Designing a minibinder against a YopX domain protein

The target is a YopX protein domain-containing protein from Bacteroidales. Its binding site combines helices, strands and loops, with a mix of aromatic, polar and charged side chains. The binder is a 78-residue protein with three helices.

Target sequence: MENKAVAFIKSNEWFKSTMVEHGTHNGYVAVPPVNKYHGMSYFDIEDIDVHGGITFSEPAINGEESFGSKRKYNPKYVGKRNPILDDVEFITDNTEVGDDWWIFGFDTFHYGDNEYDWDKQAVVQETRYLMEQLDK

Starting binder: PSRQEELMERIEELLDEIAALNPEVGNLMARYYASIAEVFDVEDEDNEEGLEALEELVEQLEKIKEKAEEEAEAEAGQ

Predicted starting complex, target first:
Amino acid sequence: MENKAVAFIKSNEWFKSTMVEHGTHNGYVAVPPVNKYHGMSYFDIEDIDVHGGITFSEPAINGEESFGSKRKYNPKYVGKRNPILDDVEFITDNTEVGDDWWIFGFDTFHYGDNEYDWDKQAVVQETRYLMEQLDK
Amino acid sequence: PSRQEELMERIEELLDEIAALNPEVGNLMARYYASIAEVFDVEDEDNEEGLEALEELVEQLEKIKEKAEEEAEAEAGQ
Repeated sequence: MENKAVAFIKSNEWFKSTMVEHGTHNGYVAVPPVNKYHGMSYFDIEDIDVHGGITFSEPAINGEESFGSKRKYNPKYVGKRNPILDDVEFITDNTEVGDDWWIFGFDTFHYGDNEYDWDKQAVVQETRYLMEQLDK
Repeated sequence: PSRQEELMERIEELLDEIAALNPEVGNLMARYYASIAEVFDVEDEDNEEGLEALEELVEQLEKIKEKAEEEAEAEAGQ
């Protein structure tokens, strides 16, 4: 009961001046250590149905290595709270993400994505769908 | 090297530089590049749409890098 997943969305406002067409937000779900997907790289996860697939899989506190990219994180973030948690809008009643939790996410930066197809409500709905699938 | 090869090398360089400044922005743009490559068949050096997509992406990444540099400088000055 206490270990329910936490879902949040993150605005893509930062990219407005960059000439990249994108959806309004990206979506994320943080899960507790007891969750069966905890710690999994997204290429190890079986069929989760979310827009563009899972493209983010990282711990709530950055470790020595990260998942989901061939590019390594800057060592200055090791042992610090994952910056993905900054300036987010929570969409679940529970908003507490523990230090030992794991975060999965999808993005709306695939070619052809736009703010009309991926408005806030669409991203919220897709994020809840991701959470339902992870919470099994 | 072909124009296509020059653009792809520049894109990889820009992605590395961006990720060093802001890993999440770098990772997002790396995935965006992958989606461009998939849609436009950028490995075909005779594909004019592919070349144009790569040229636009370089321009986009240069603006993103500039913004990430400005943010990094602002944080260092606090």

All structures and binding effects here are computed, not measured. Each step mutates the reference, meaning the best design so far. Mutations and bare position numbers refer to the binder, while three-letter names refer to the target unless marked otherwise.

Problem 1. I36F enlarges an isoleucine resting on Tyr111, and E59I replaces a glutamate grazing Met19. Does extra hydrophobic surface help?

Solution. The variant comes out behind in the prediction. The phenylalanine still meets Tyr111, and position 59 loses its faint contact, which hardly explains the decline.

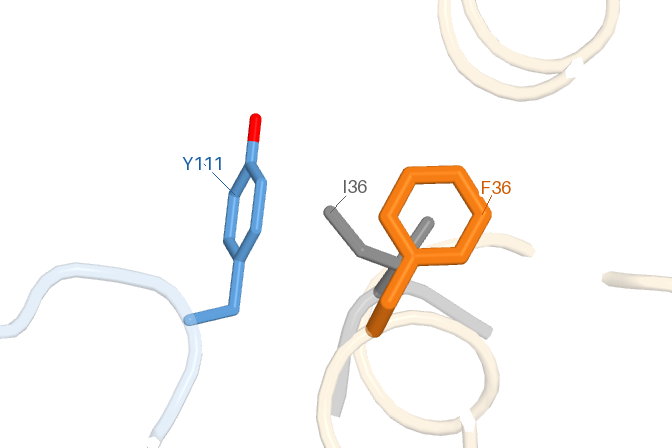
I36F beside target Tyr111, with the old side chain gray, the new one orange and the target blue. Dashes in these pictures mark polar contacts in a single prediction; the description keeps to bonds found in a majority of the models.

Problem 2. R31G removes a helix 2 arginine lying against Thr55, and E59A shortens the glutamate near Met19. What does trimming do?

Solution. The predicted effect is positive, and this becomes the reference. The glycine makes no lasting contact, while binder Lys67 gains a hydrogen bond to Ser17. Perhaps the arginine cost more to accommodate than it returned, though either mutation could be responsible.

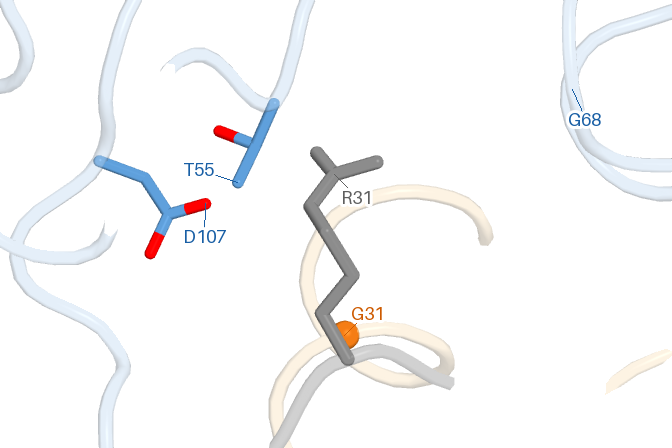
R31G near target Thr55, Gly68 and Asp107.

Problem 3. Y32S shrinks a tyrosine touching Val20, His110 and Tyr111. Q60W replaces a glutamine that touches Met19 and Val20 and hydrogen-bonds to the Met19 backbone. Can one ring substitute for another?

Solution. The pair is strongly disfavored by the calculation, which finds no reliable binding arrangement. Lost packing at 32 or crowding at 60 may be why.

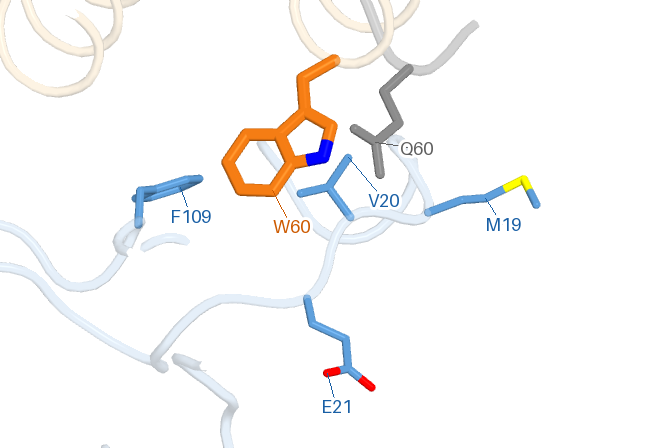
Q60W among target Met19, Val20, Glu21 and Phe109.

Problem 4. L28Y enlarges a leucine nestled against Phe15, Asp107 and Phe109, while F40D replaces a loop phenylalanine on Tyr111. How do they fare?

Solution. This is expected to be a much weaker binder, and its placement is uncertain. Tyrosine may not fit, and aspartate is probably a poor partner for an aromatic face.

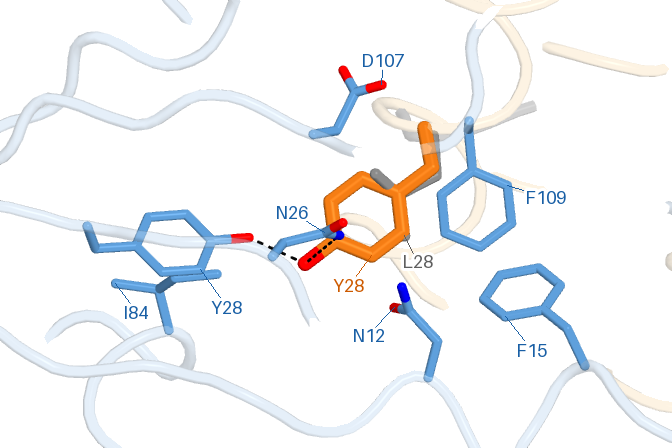
L28Y near target Phe15, Asn26, Asp107 and Phe109.

Problem 5. L28K puts a charge in that leucine's place, and Q60E makes the glutamine at Met19 acidic. I64A trims an isoleucine on Trp14 and Thr18, and A68V enlarges an alanine skimming Trp14. What follows?

Solution. The design is far inferior by the score, with no dependable docking. Burying charges while removing hydrophobic surface is a plausible cause.

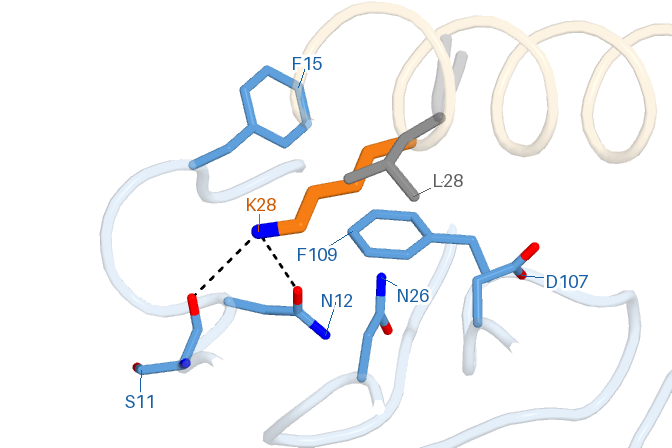
L28K near target Phe15, Asp107 and Phe109.

Problem 6. E12A and L15F change a glutamate salt-bridged to Arg71 and a leucine leaning on it. N27Q lengthens an asparagine on Lys72, and A59M extends an alanine near Met19. What is the result?

Solution. The predicted effect is strongly negative. Positions 12, 15 and 59 disengage, and binder Asp16 loses its own Arg71 bridge. The glutamine's new hydrogen bond to the Thr55 backbone apparently cannot compensate.

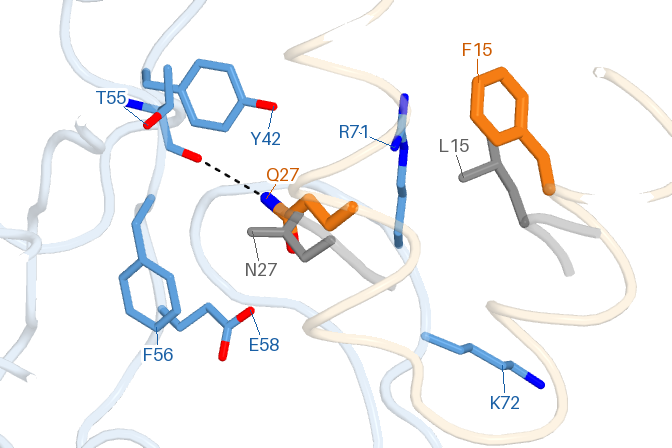
N27Q and L15F with target Thr55, Arg71 and Lys72.

Problem 7. Y32F removes the hydroxyl from the tyrosine on Val20, His110 and Tyr111. E71K reverses the charge of a glutamate hydrogen-bonded to Trp14. Do these polar groups matter?

Solution. The variant is inferior by the score. The phenylalanine keeps only Val20, and the lysine merely brushes Trp14. Lysine cannot accept a hydrogen bond from the indole ring, which may explain part of the loss.

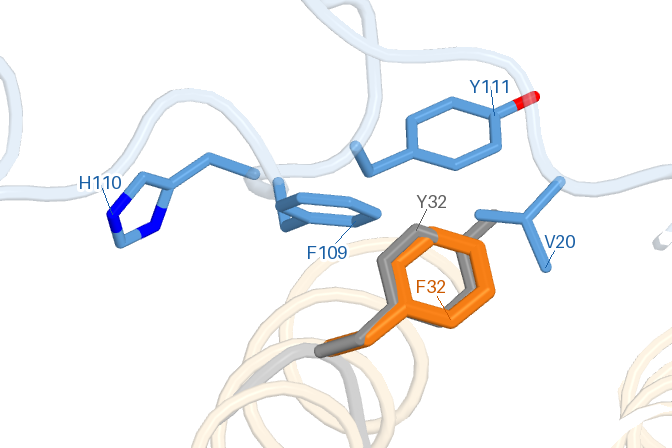
Y32F with target Val20, Phe109, His110 and Tyr111.

Problem 8. S35I replaces a serine that touches His110 and hydrogen-bonds to the Tyr111 backbone. V39W enlarges a valine on Tyr111. Does this loop welcome bulk?

Solution. The pair comes out far behind in the prediction. The binder shifts: the isoleucine meets Thr55, the tryptophan finds no stable partner, and binder Tyr32 leaves Val20 and Tyr111. Space beside the loop seems limited.

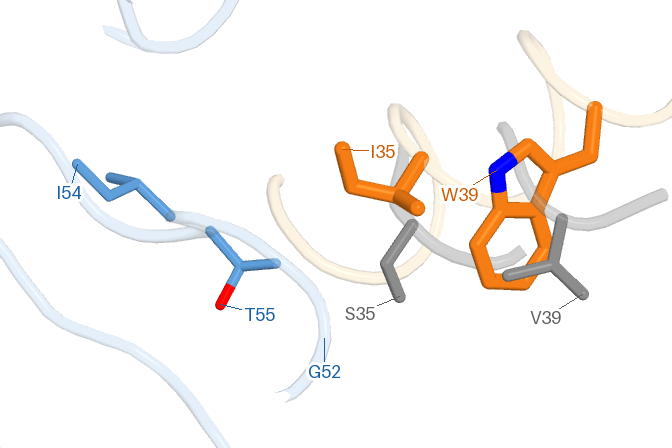
S35I and V39W near target Gly52, Ile54 and Thr55, with the old binder laid onto the new pose.

Problem 9. E12D shortens the glutamate bridging to Arg71, and M29W enlarges a methionine on Phe15. Does the exchange pay?

Solution. This is expected to be a weaker binder. The tryptophan reaches Thr18, Val20 and Phe109, but the aspartate loses Arg71 and binder Glu71 loses its Trp14 hydrogen bond. The large ring may nudge helix 3 aside.

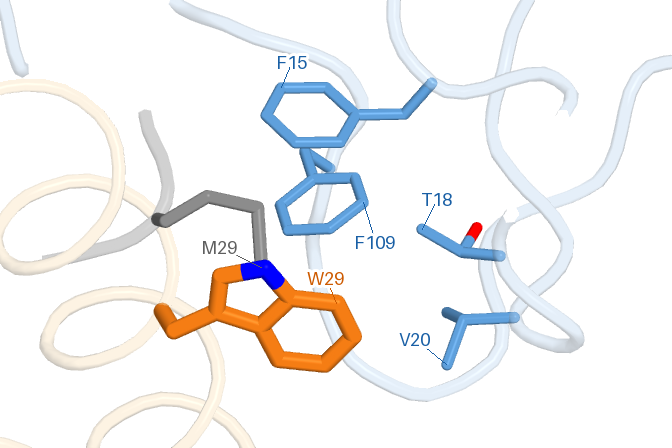
M29W among target Phe15, Thr18, Val20 and Phe109.

Problem 10. L15Q alters the leucine on Arg71, V25I a valine on Trp14 and Phe15, and S35N the serine bonded to Tyr111. K67F replaces a lysine hydrogen-bonded to Ser17 and the Trp14 backbone. How does the interface respond?

Solution. The combination is heavily disfavored by the calculation, and no trustworthy complex emerges. Crowding or lost hydrogen bonds could contribute, but no single mutation can be blamed.

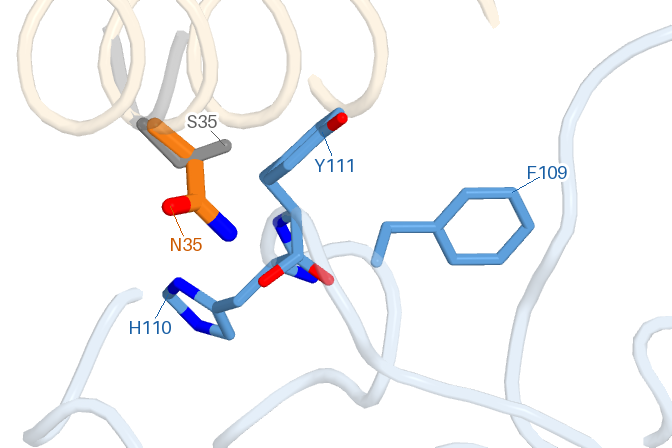
S35N near target Phe109, His110 and Tyr111, with the variant laid onto the earlier design's pose.

Problem 11. N27G removes the asparagine on Lys72, and G31R restores arginine at a glycine with no partner. P1M and V42S change loop residues that also lack contacts. What happens?

Solution. The predicted effect is negative. The arginine returns to Thr55, and position 27 lets go of Lys72. This fits step 2, although the new glycine could also loosen helix 2.

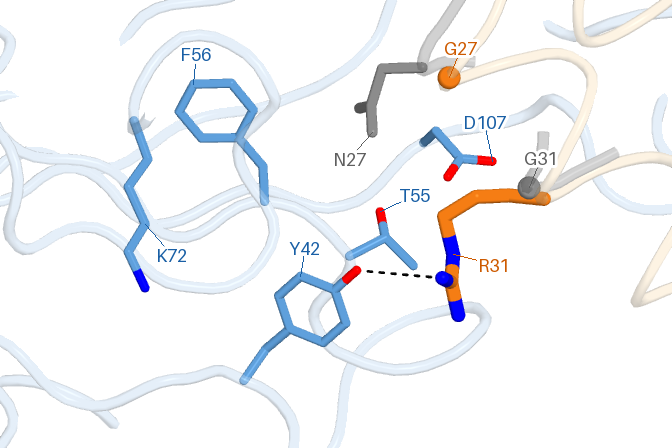
G31R and N27G near target Thr55, Phe56 and Lys72.

Problem 12. L28K again replaces the leucine on Phe15, Asp107 and Phe109, now with A30E at an alanine grazing Arg71. Can these charges find partners?

Solution. The design comes out behind in the prediction. The glutamate bridges to Arg71, but the lysine touches the two phenylalanines without pairing with Asp107. An unpaired charge there may outweigh the new bridge.

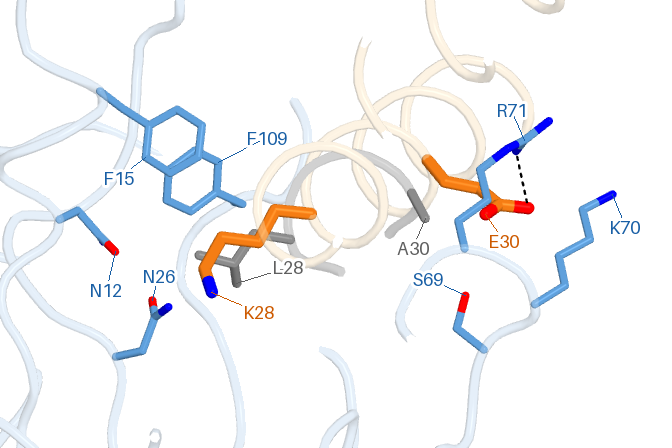
L28K and A30E with target Phe15, Arg71 and Phe109.

Problem 13. L28Q puts a neutral amide at the same leucine, and A19R extends another alanine just reaching Arg71. Where does that leave the design?

Solution. It is about level by the score, and the reference stays. The glutamine keeps both phenylalanines and hydrogen-bonds to Asn26. The arginine sits near like-charged Lys72, and helix 1 loses its Arg71 bridges, so gains and losses may cancel.

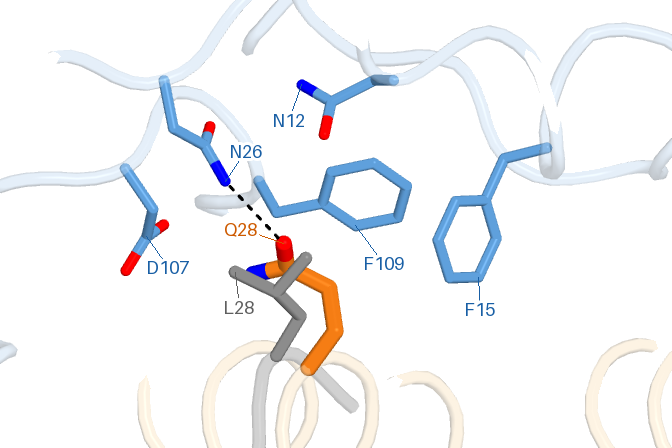
L28Q with target Phe15, Asn26 and Phe109.

Problem 14. A30E, at the alanine near Arg71, joins Y32S, at the tyrosine on Val20, His110 and Tyr111. How do they combine?

Solution. The pair is disfavored by the calculation. The Arg71 bridge forms again and the serine bonds to the Phe109 backbone, but binder Gln60 loses its Met19 hydrogen bond. Serine probably cannot replace the ring's broad packing.

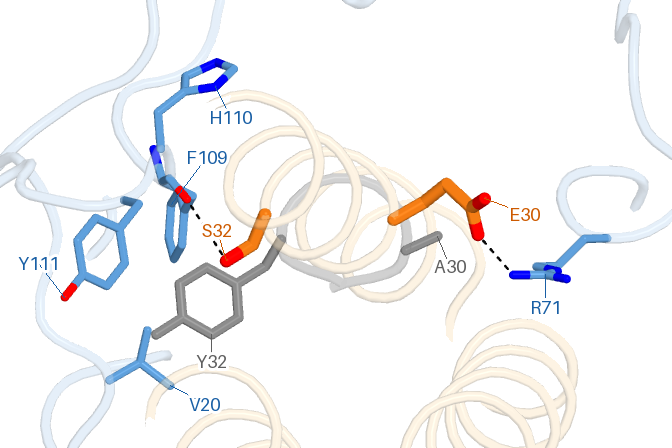
Y32S and A30E with target Val20, Arg71, Phe109 and Tyr111.

Problem 15. E24Y replaces a helix 2 glutamate resting on Ile84, and E56R reverses a charge that has no regular contact. What changes?

Solution. This is expected to be a stronger binder, and both mutations are kept. The tyrosine lies against Lys10 and Ile84 and hydrogen-bonds to Asn26 and Tyr28 in the strands. The arginine stays unengaged, so the tyrosine is the likelier cause, though it is not tested alone.

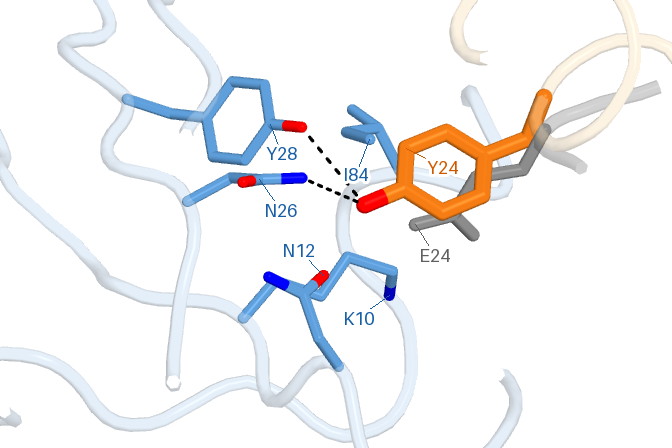
E24Y among target Lys10, Asn26, Tyr28 and Ile84.

Problem 16. V39S shrinks the valine on Tyr111, and Q60M replaces the glutamine that touches Val20 and bonds to the Met19 backbone. Does swapping their polarity help?

Solution. The variant is inferior by the score. The serine hardly reaches Tyr111, and the methionine keeps Val20 without the hydrogen bond. Either loss could matter.

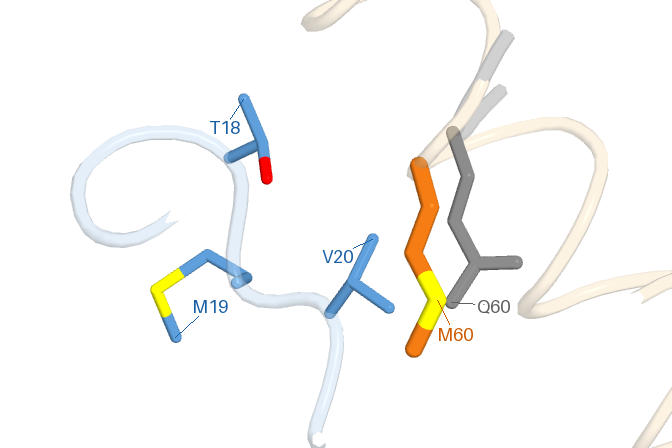
Q60M beside target Thr18, Met19 and Val20.

Problem 17. V39T and Q60S revisit that valine on Tyr111 and glutamine on Met19, alongside A37L and D46E at positions without contacts. How does this set do?

Solution. It comes out ahead in the prediction and becomes the reference. The threonine, branched like valine, holds Tyr111, and the serine hydrogen-bonds to the Thr18 backbone. Binder Met29 adds Val20, and binder Tyr32 adds Phe109 and His110. That suggests a closer fit, with credit belonging to the set.

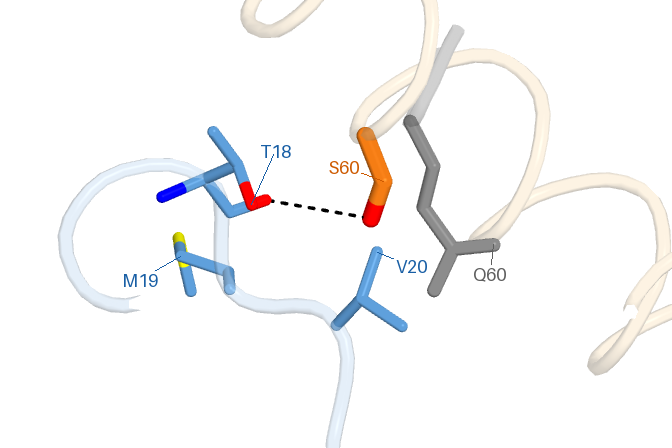
Q60S beside target Thr18, Met19 and Val20.

Problem 18. K67I and E71M replace a lysine and a glutamate that both lie against Trp14 and hydrogen-bond to it. Would the tryptophan prefer hydrophobic neighbors?

Solution. The predicted effect is sharply negative. The isoleucine still touches Trp14, but the methionine does not, and both hydrogen bonds vanish. Those bonds probably help position helix 3.

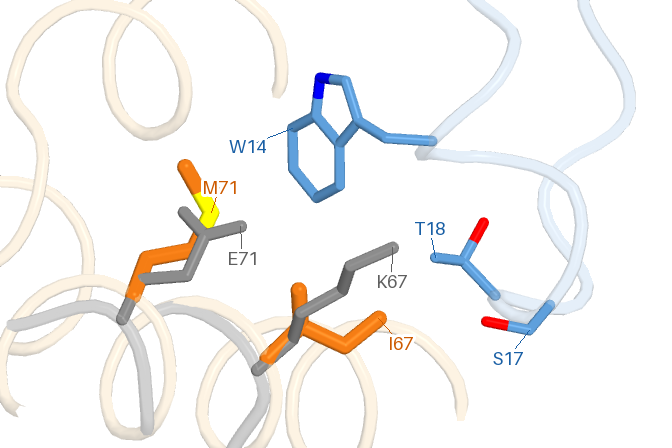
K67I and E71M with target Trp14, Ser17 and Thr18.

Problem 19. L15F and A30L enlarge residues that skim Arg71. K63Q replaces a lysine on Thr18 and Met19, and E71W the glutamate bonded to Trp14. What is the net effect?

Solution. The design is expected to be a far weaker binder. Neither new ring engages the target, the leucine grazes Tyr42, and the glutamine moves to Phe15. Binder Tyr24 loses its hydrogen bonds to the strands, suggesting that the disturbance spreads across the interface.

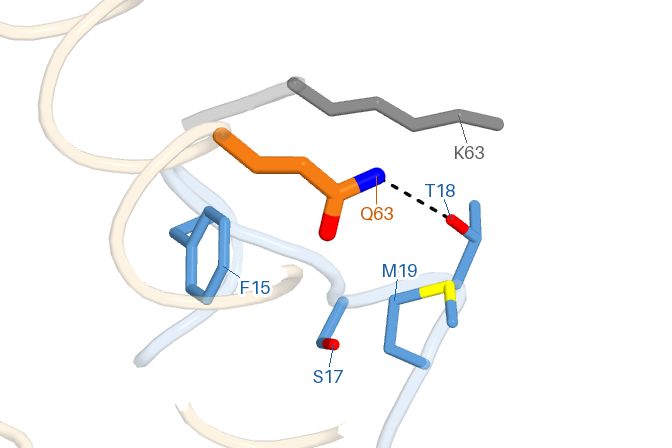
K63Q near target Phe15, Ser17, Thr18 and Met19.

The best design comes from step 17 and is far superior to the start by the score. It carries E24Y, R31G, A37L, V39T, D46E, E56R, E59A and Q60S, and its interface is predicted with confidence.

Final binder: PSRQEELMERIEELLDEIAALNPYVGNLMAGYYASILETFDVEDEENEEGLEALERLVASLEKIKEKAEEEAEAEAGQ

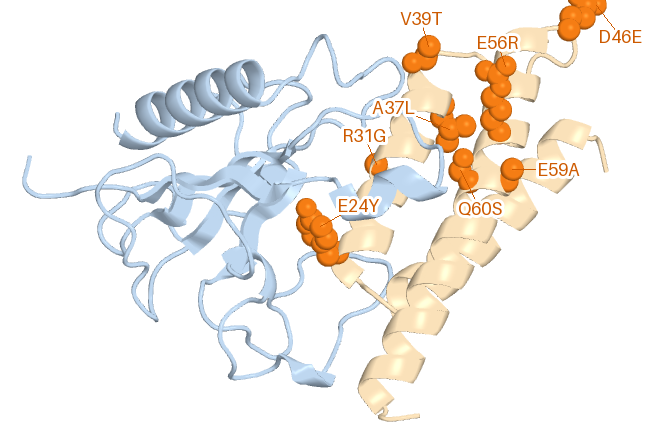
The final complex, with the target pale blue, the binder pale orange and side chains that differ from the start as orange spheres.

The predictions favor a binder whose helix 2 covers the target's aromatic surface. That means tyrosine at 24, hydrogen-bonding to Asn26 and Tyr28, and tyrosine at 32, spanning Val20 and the loop from Phe109 to Tyr111. Between them, moderately sized hydrophobic residues at 25, 28 and 29 cover Phe15, though glutamine appears tolerable at 28. Serine at 35 and a compact branched residue at 39 suit Tyr111.

On the flanking helices, the predictions favor polar partners: acidic residues near Arg71, notably at 16, a side chain at 60 that hydrogen-bonds to the target backbone, and lysine at 67 with glutamate at 71 around Trp14. They disfavor added bulk along helix 2 at 28, 29, 35 and 39, lysine at 28, and hydrophobic replacements for the hydrogen bonds of helix 3. Because every step combines mutations, each of these preferences remains an inference.